User: The target is a DUF4296 domain-containing protein from Fodinibius: MKWLSLLIFLLLLSTSSCSENPSKPDQLIKEDKYIDLMVELQLVRSYGETNSLDSLTVDSLTDEIFQKYETTDSVFVQSHNYYQQFPEKQLSRIEKAIERLKMDQVSDTTKQDTTTN

The starting binder is a nanobody: QVQLQESGGGLVQAGGSLRLSCKASGININLAINTWYRQAPGKERELVALILPDGFTFTVDSVKGRFTISRDNVQNTVYLEMNNLKPEDTAVYYCNAQNYRDQANYWGQGTQVTVSS

Computed backbone of the complex, before any changes:
């Protein structure tokens, strides 16, 4: 992958960086917890859009999710911005989030009694 | 198919308690986002409490500390435990279940809760 040429085209910054790796934030959410957060936040956002919840209610819900994970919106945004700078790994994290939804929600309910191979 | 049936409403004096039940058929509630809404006369329907598939619970500020949402996966039933009831809690209470994968929404018929002063 040619990230360098893409960055030159999109971002216009290169030589002022001392590191080719992005700076890790001081309060990086660990990857496993970050993936769980992505799952819960997506569920709330999708539900709120579908059911027209007002923005204050969605904000309160979101704040309580961050509290459950002992973090904040600001720390989550910083962690997300860091993780997004590694596209292949970020794709893997998204795939894990989808897999966790499948395992928690659909794992064996429909397959346990079917023999229709 | 999917059917939600509320029960447990009624007349109660202020300071009293009720437990609402929402029995589901045709959907596994542990694979859904489950909510309670209420609608007082002349008012718009408002969210009261929500439970995510992973067990995360949320209640709105006006009932926080007094109402608790829960579910029993064996009985496929969602509950709303209401304590220290106030006249302003008087409303028709509705349960909702959303299959998060296809965003299909299902509603119960509602149960009346009346809190006398």
């Amino acid at each position: 992958m040619k990230w360098l040429s893409l960055l030159i085209f999109l971002l216009l910054l290169s030589t002022s960086s001392c590191s080719e790796n992005p700076s890790k934030p001081d309060q990086l959410i660990k990857e496993d917890k970050y993936i769980d957060l992505m799952v819960e936040l997506q569920l709330v956002r999708s539900y709120g859009e579908t059911n027209s919840l007002d923005s204050l209610t969605v904000d309160s819900l979101t704040d309580e999710i961050f509290q459950k994970y002992e973090t904040t919106d600001s720390v989550f945004v910083q962690s997300h911005n860091y993780y997004q700078q590694f596209p292949e790994k970020q794709l893997s994290r998204i795939e894990k989030a989808i897999e966790r939804l499948k395992m928690d929600q659909v794992s064996d309910t429909t397959k346990q009694d079917t023999t229709t191979n | 198919q999917v059917q939600l049936q509320e029960s447990g409403g009624g007349l109660v004096q202020a300071g009293g308690s009720l437990r609402l039940s929402c029995k589901a058929s045709g959907i596994n509630i542990n694979l859904a986002i489950n909510t309670w809404y209420r609608q007082a006369p002349g008012k718009e329907r408002e969210l009261v409490a929500l439970i995510l598939p992973d067990g995360f619970t949320f209640t709105v500020d006006s009932v926080k500390g007094r109402f608790t949402i829960s579910r029993d996966n064996v009985q496929n039933t969602v509950y709303l435990e209401m304590n220290n009831l106030k006249p302003e809690d008087t409303a028709v209470y509705y349960c909702n279940a959303q299959n998060y994968r296809d965003q299909a929404n299902y509603w119960g018929q509602g149960t009346q809760v009346t809190v006398s002063s």

How does it sit?

Advisor: It lies against a mostly helical surface. Numbering each chain sequentially, binder I33, T35, Y37 and L50 gather around target Y47. In CDR2, F56 and F58 cover the target helix from S60 to K68, while CDR3's Y100 reaches target L43, L101 and Q105. All structures and binding outcomes here are computer predictions, not measurements.

User: What does Q98Y do? This CDR3 glutamine rests against target Y47 and T50.

Advisor: The variant ranks better and becomes the parent, the design to beat. The tyrosine keeps those contacts, adds S46, and hydrogen bonds to target S46 and T50. Its ring and hydroxyl probably suit this partly aromatic, partly polar patch. CDR1 also gains backbone bonds to target Q105 and S107, though binder N96 loses its bond to Y47.

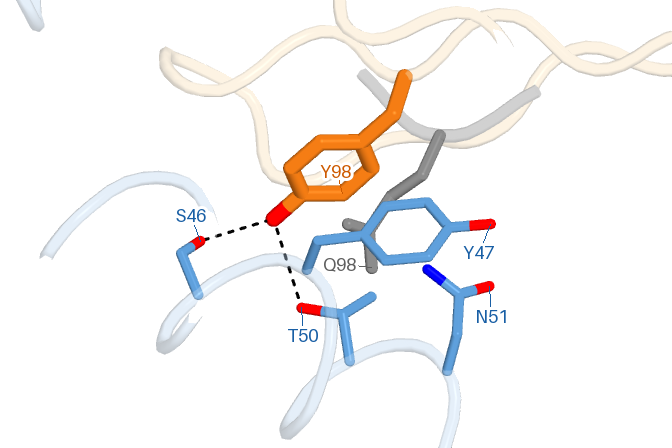
Q98Y beside target S46, Y47, T50 and N51, with the old side chain gray, the new one orange and target residues blue. Each close-up shows one of several predicted models, with close polar atoms joined by dashes; the text counts only contacts that most of the models share.

User: And I33V, in CDR1, where isoleucine touches target L43 and Y47?

Advisor: The ranking is about the same, so the parent stays. Valine reaches both residues, suggesting that the extra carbon is dispensable.

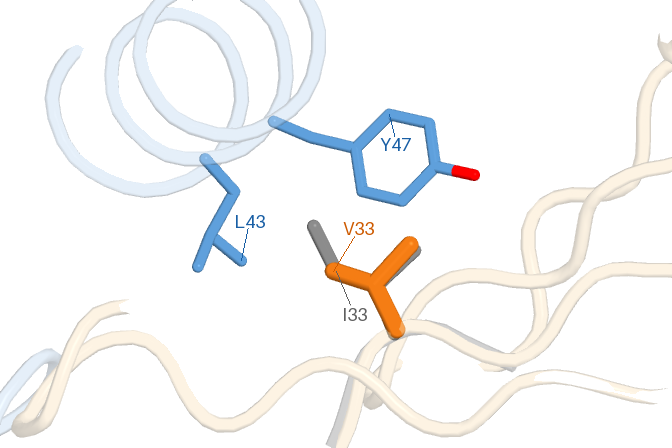
I33V with target L43 and Y47.

User: What about L31N with Y106V? CDR1's L31 lies against target Q105 and bonds to it through the backbone; CDR3's Y106 only grazes target V106.

Advisor: They make little difference and are not kept. N31 touches target D104 and Q105, while the new valine has no lasting contact. CDR1's backbone bonds disappear, but binder Y98 gains a bond to the S46 backbone, so gains may offset losses.

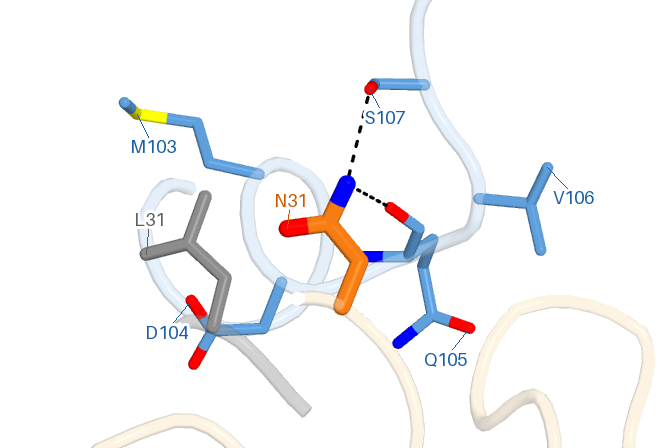
L31N beside target D104, Q105 and their neighbors.

User: Suppose L52I, F56Q and Y98T come together. L52 touches target E40, F56 covers L61, E64, I65 and K68, and Y98 holds the S46 patch.

Advisor: This ranks far worse. The binder cannot be placed reliably, so there are no new contacts to read. Removing two interface rings is a plausible cause, but no mutation can be singled out.

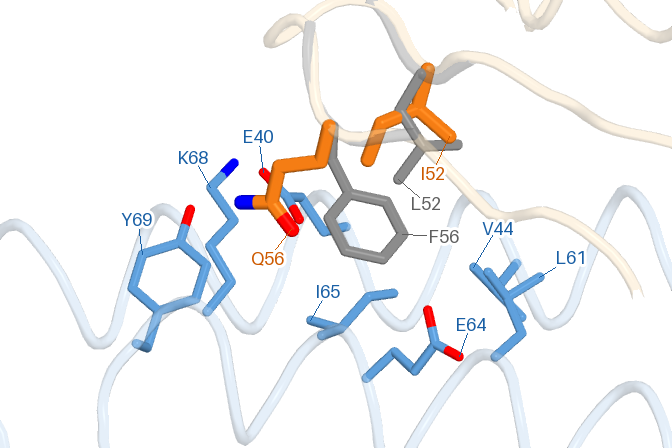
F56Q and L52I near target E40, L61, E64, I65 and K68, with the variant overlaid on the parent's pose.

User: How about L31D, F56L and R101L? L31 meets target Q105, F56 covers the I65 helix, and CDR3's R101 forms a salt bridge with target D104.

Advisor: The result ranks far below the parent. The pose shifts, D31 hardly reaches the target, L56 misses L61, and binder L101 touches K102 instead of D104. Reduced helix coverage or an aspartate near acidic D104 could be responsible.

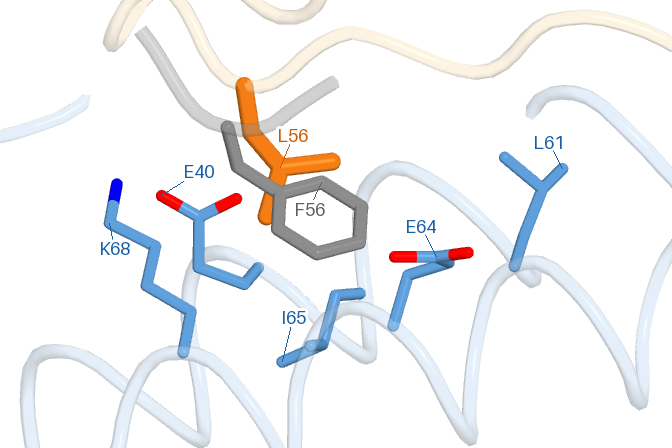
F56L with target L61, E64, I65 and K68.

User: What happens with N28L and R101S? CDR1's N28 has a backbone-to-backbone bond with target Q105, and R101 pairs with D104.

Advisor: The variant ranks far worse, with no dependable pose. Both mutations affect residues facing the same target stretch and may unsettle it together, but the contacts cannot establish why.

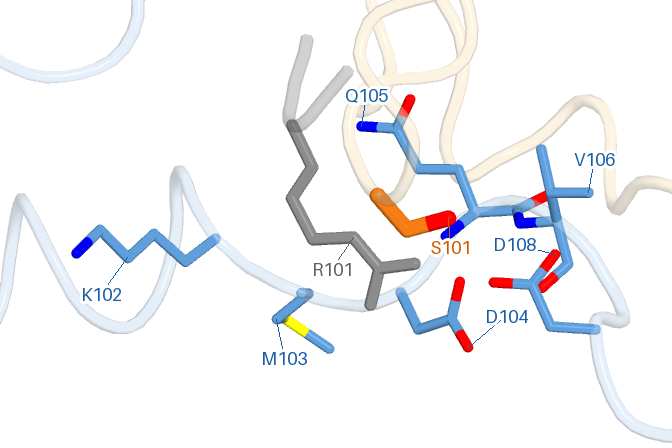
R101S near target D104 and Q105, with the variant overlaid on the parent's pose.

User: And Q103K alone? That CDR3 glutamine just brushes target S46 and T50.

Advisor: It ranks level with the parent, which stays. Lysine is equally peripheral, and its charge appears to find no partner.

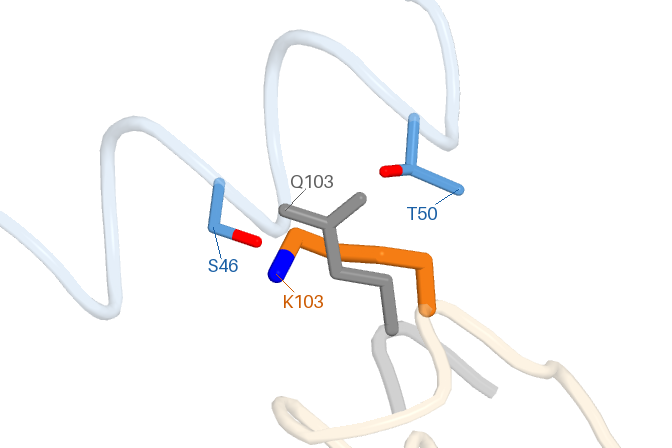
Q103K with target S46 and T50.

User: What if Q103K comes with L31T and A32K? In CDR1, L31 contacts target Q105 and A32 scarcely reaches it.

Advisor: This ranks better, and all three mutations enter the parent. T31 hydrogen bonds to target D104 and K32 forms a salt bridge with it, although CDR1's backbone bonds to Q105 and S107 go. K103 stays peripheral. Since Q103K alone is neutral, the CDR1 pair probably supplies the gain by giving an acidic residue a hydroxyl and a positive charge.

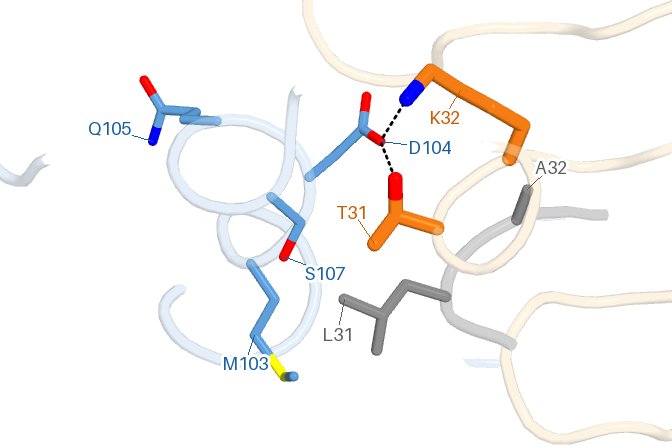
L31T and A32K beside target D104, Q105 and S107.

User: What of I27S, F58E and K103Y? CDR1's I27 skims target D108 to T110, F58 lies across T57, S60, L61 and E64, and K103 brushes S46 and T50.

Advisor: Together they rank far worse and yield no trustworthy pose. F58E is the likeliest cause, since it would put a negative charge beside target L61 and E64, though it is not isolated.

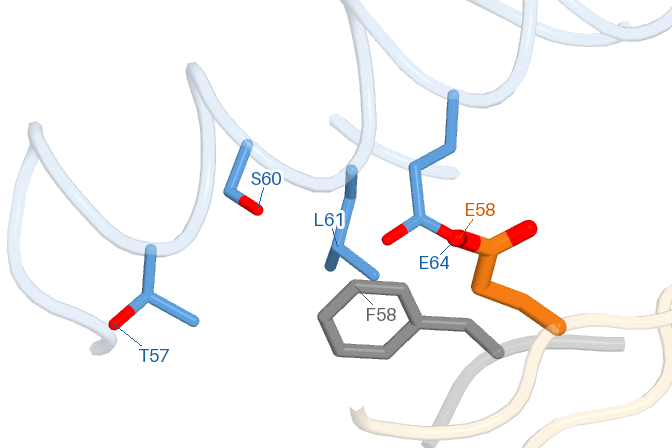
F58E with target T57, S60, L61 and E64.

User: And F58L with K103T, starting from those same contacts?

Advisor: That also ranks far worse. L58 retains target L61 and E64 but loses T57 and S60, and T103 only grazes T50. With position 103 so marginal, the inference is that 58 needs a broad ring, and hydrophobicity alone is insufficient.

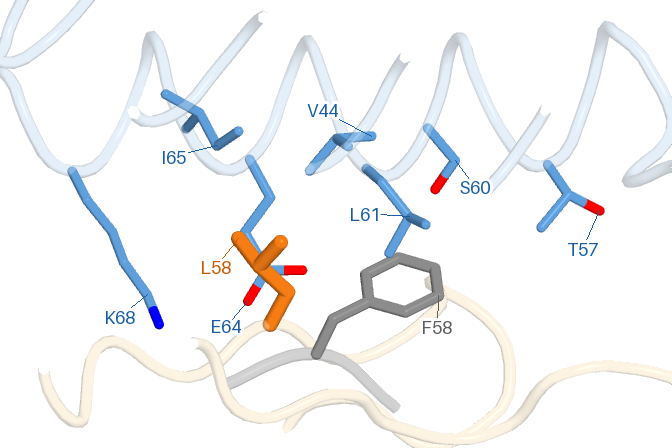
F58L along target T57, S60, L61 and E64.

User: In CDR2, L52 touches target E40 and P53 touches L43. How do L52S and P53L fare?

Advisor: They rank far worse, even though S52 hydrogen bonds to E40 and the new leucine still meets L43. The contacts don't explain this; proline's rigidity or L52's bulk may support the loop.

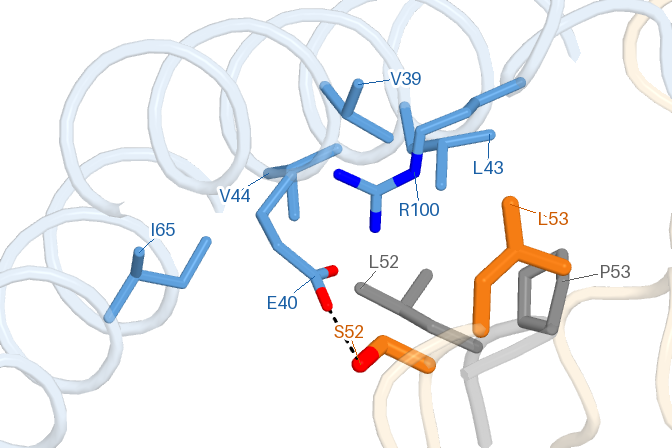
L52S and P53L near target E40, L43 and V44.

User: Consider K32W, I33E and Y98L. K32 pairs with target D104, I33 touches L43 and Y47, and Y98 bonds to S46 and T50.

Advisor: The ranking is far worse. The binder adopts another pose, with E33 bonding to target H80 and Q84, L98 against Q84, and W32 lacking a stable partner. Losing the salt bridge and tyrosine while charging a hydrophobic position probably makes the original site unfavorable.

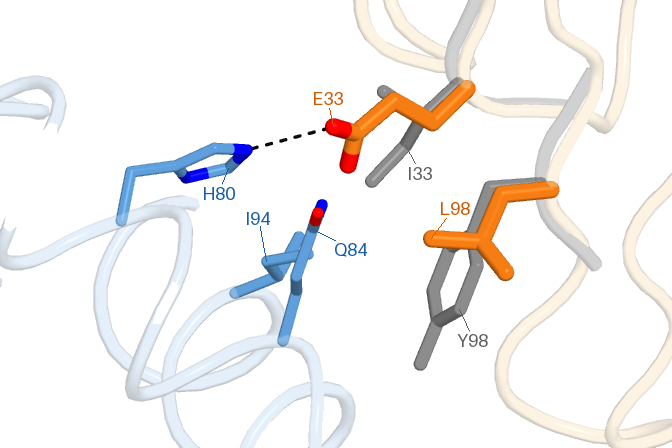
Y98L and I33E with target H80, Q84 and I94, with the parent binder overlaid on the new pose.

User: What about I33F alone, at that L43 and Y47 contact?

Advisor: It ranks worse. Phenylalanine touches both target residues, but the pose shifts and binder L50 loses Y47. The ring seems too bulky for this space.

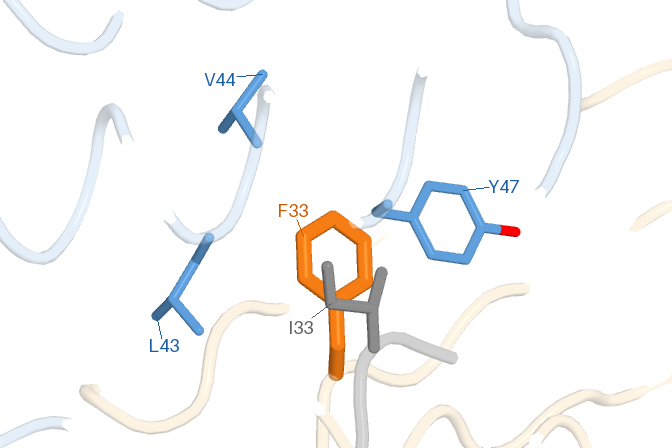
I33F with target L43, V44 and Y47.

User: And I33V at the same contact, on the current parent?

Advisor: The ranking holds steady, and I33 stays. Valine again meets target L43 and Y47, and binder T31 adds a bond to the D104 backbone. Either branched aliphatic residue appears to fit.

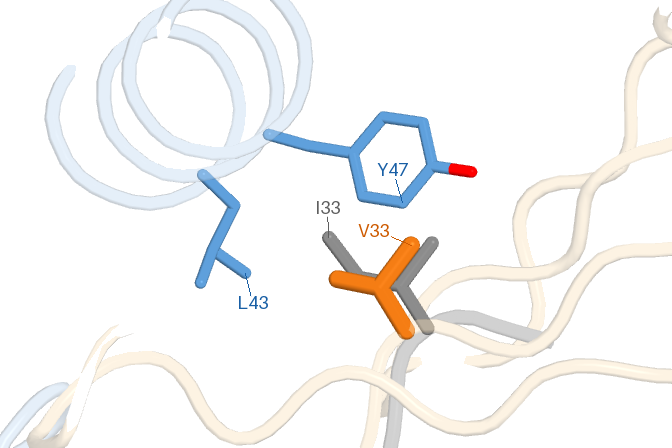
I33V against target L43 and Y47.

User: How do D54S and N99S do? CDR2's D54 forms a salt bridge with target K68 but sits against the like-charged E40. CDR3's N99 hydrogen bonds to target D104.

Advisor: This variant ranks better and takes over as parent. S54 hydrogen bonds to E40, S99 keeps the D104 bond, and binder R101 adds a backbone bond to D104. Relieving repulsion plausibly outweighs losing the salt bridge, though the two serines' contributions cannot be separated.

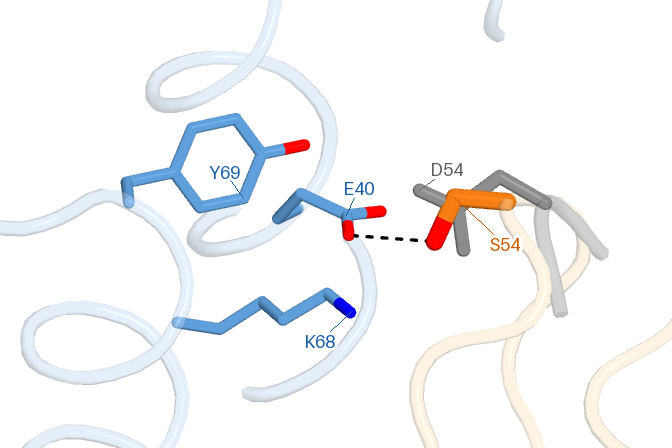
D54S with target E40, K68 and Y69.

User: What does N28I do, now that N28 rests against target S107?

Advisor: The ranking hardly moves, and the parent is unchanged. Isoleucine makes the same contact, so the amide seems unnecessary at this edge.

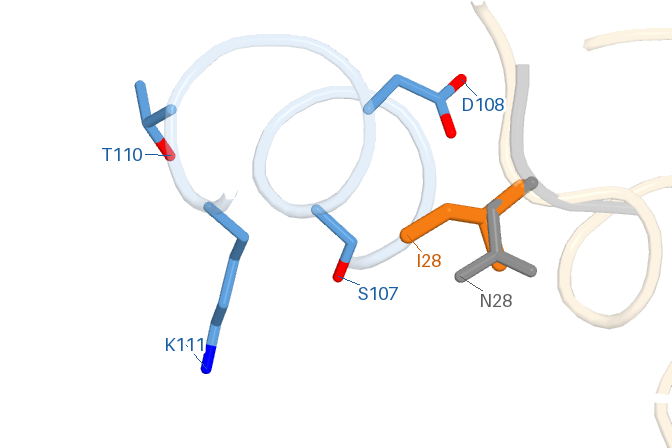
N28I near target S107, D108 and K111.

User: And S99D with R101F? S99 bonds to target D104; R101 touches D104 and Q105, with its backbone bonded to D104.

Advisor: They rank about the same and are not adopted. D99 has no persistent contact and binder T31 loses its D104 bond, while F101 lies against target L101, K102 and Q105. The new packing may compensate for the lost bonds.

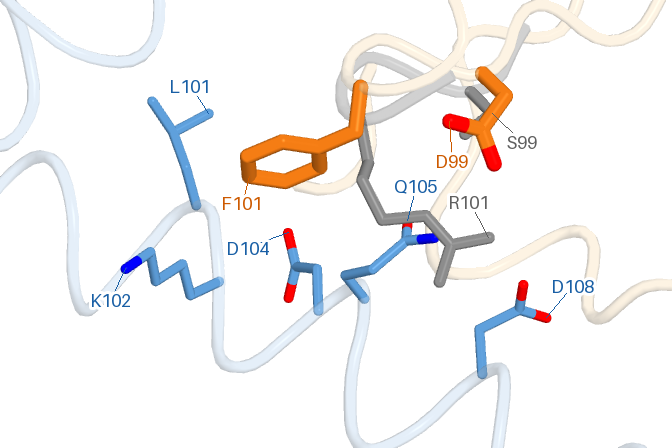
R101F and S99D with target L101, K102, D104 and Q105.

User: What about N28D and R101L, from those contacts with target S107, D104 and Q105?

Advisor: Again the ranking is similar and the parent stays. D28 bonds to target S107 and, through its backbone, D108. Binder L101 keeps the backbone bond to D104 and adds K102. Arginine thus seems dispensable in this parent, and extra hydrogen bonds need not raise predicted affinity.

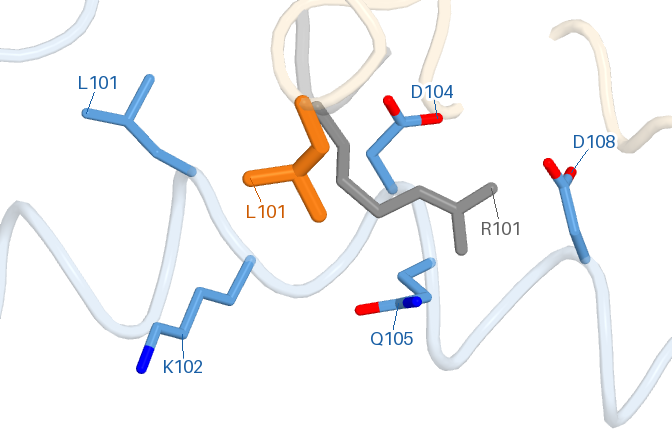
R101L beside target K102, D104 and Q105.

User: How about N28Y, T31K and T35F in CDR1? N28 touches target S107, T31 bonds to D104, and T35 rests against Y47.

Advisor: The combination ranks far worse. Y28 reaches target Q105, V106 and T109, and K31 touches D104 without threonine's bond. F35 meets Y47, but binder L50 loses it, while F56 loses I65 and F58 loses S60. This resembles the crowding suspected with I33F, though any of the mutations may contribute.

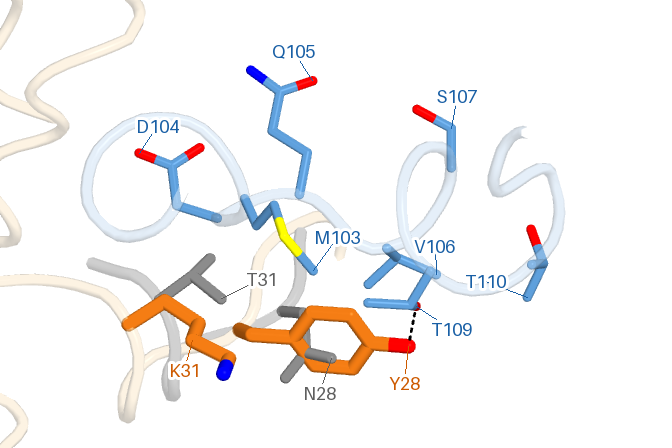
N28Y and T31K along target D104 to T110.

User: Which design is best overall?

Advisor: The one carrying L31T, A32K, D54S, Q98Y, N99S and Q103K. It ranks far better than the start and has a confidently predicted interface. Its sequence is: QVQLQESGGGLVQAGGSLRLSCKASGININTKINTWYRQAPGKERELVALILPSGFTFTVDSVKGRFTISRDNVQNTVYLEMNNLKPEDTAVYYCNAYSYRDKANYWGQGTQVTVSS

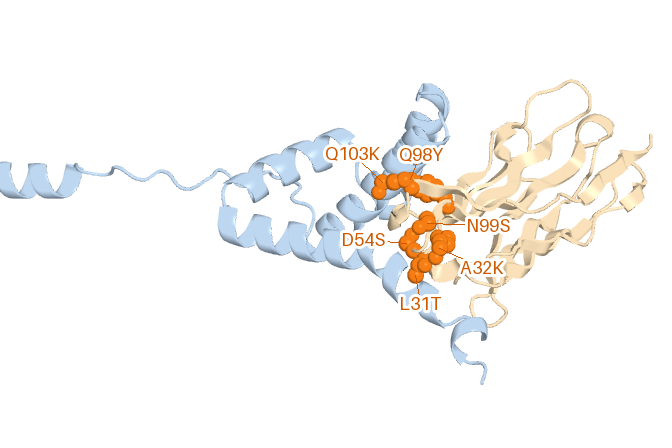
The final complex, with the target pale blue, the binder pale orange and side chains that differ from the start as orange spheres.

User: So what does this target want from a binder?

Advisor: The predictions favor compact side chains around target L43 and Y47: isoleucine or valine at binder 33, alongside T35 and L50, with Y37 bonding to Y47. Tyrosine at 98 suits target S46 and T50, the clearest gain from a single mutation, and Y100, never varied, links target Q42 and L43 to L101 and D104. The S60 to K68 helix appears to want phenylalanines at binder 56 and 58.

The acidic patches favor hydrogen bond donors and positive charge: binder T31 and S99 at D104, K32 at D104 and D108, and S54 at E40. Binder positions 28, 101 and 103 accept some substitutions, depending on context.

The predictions argue against bulky rings at binder 33 and possibly 35, against shrinking the aromatics at 56, 58 and 98, and against replacing L52 and P53 together. Acidic side chains facing target E40, E64 or the L43 and Y47 patch also look unfavorable, though that evidence comes from combined mutations.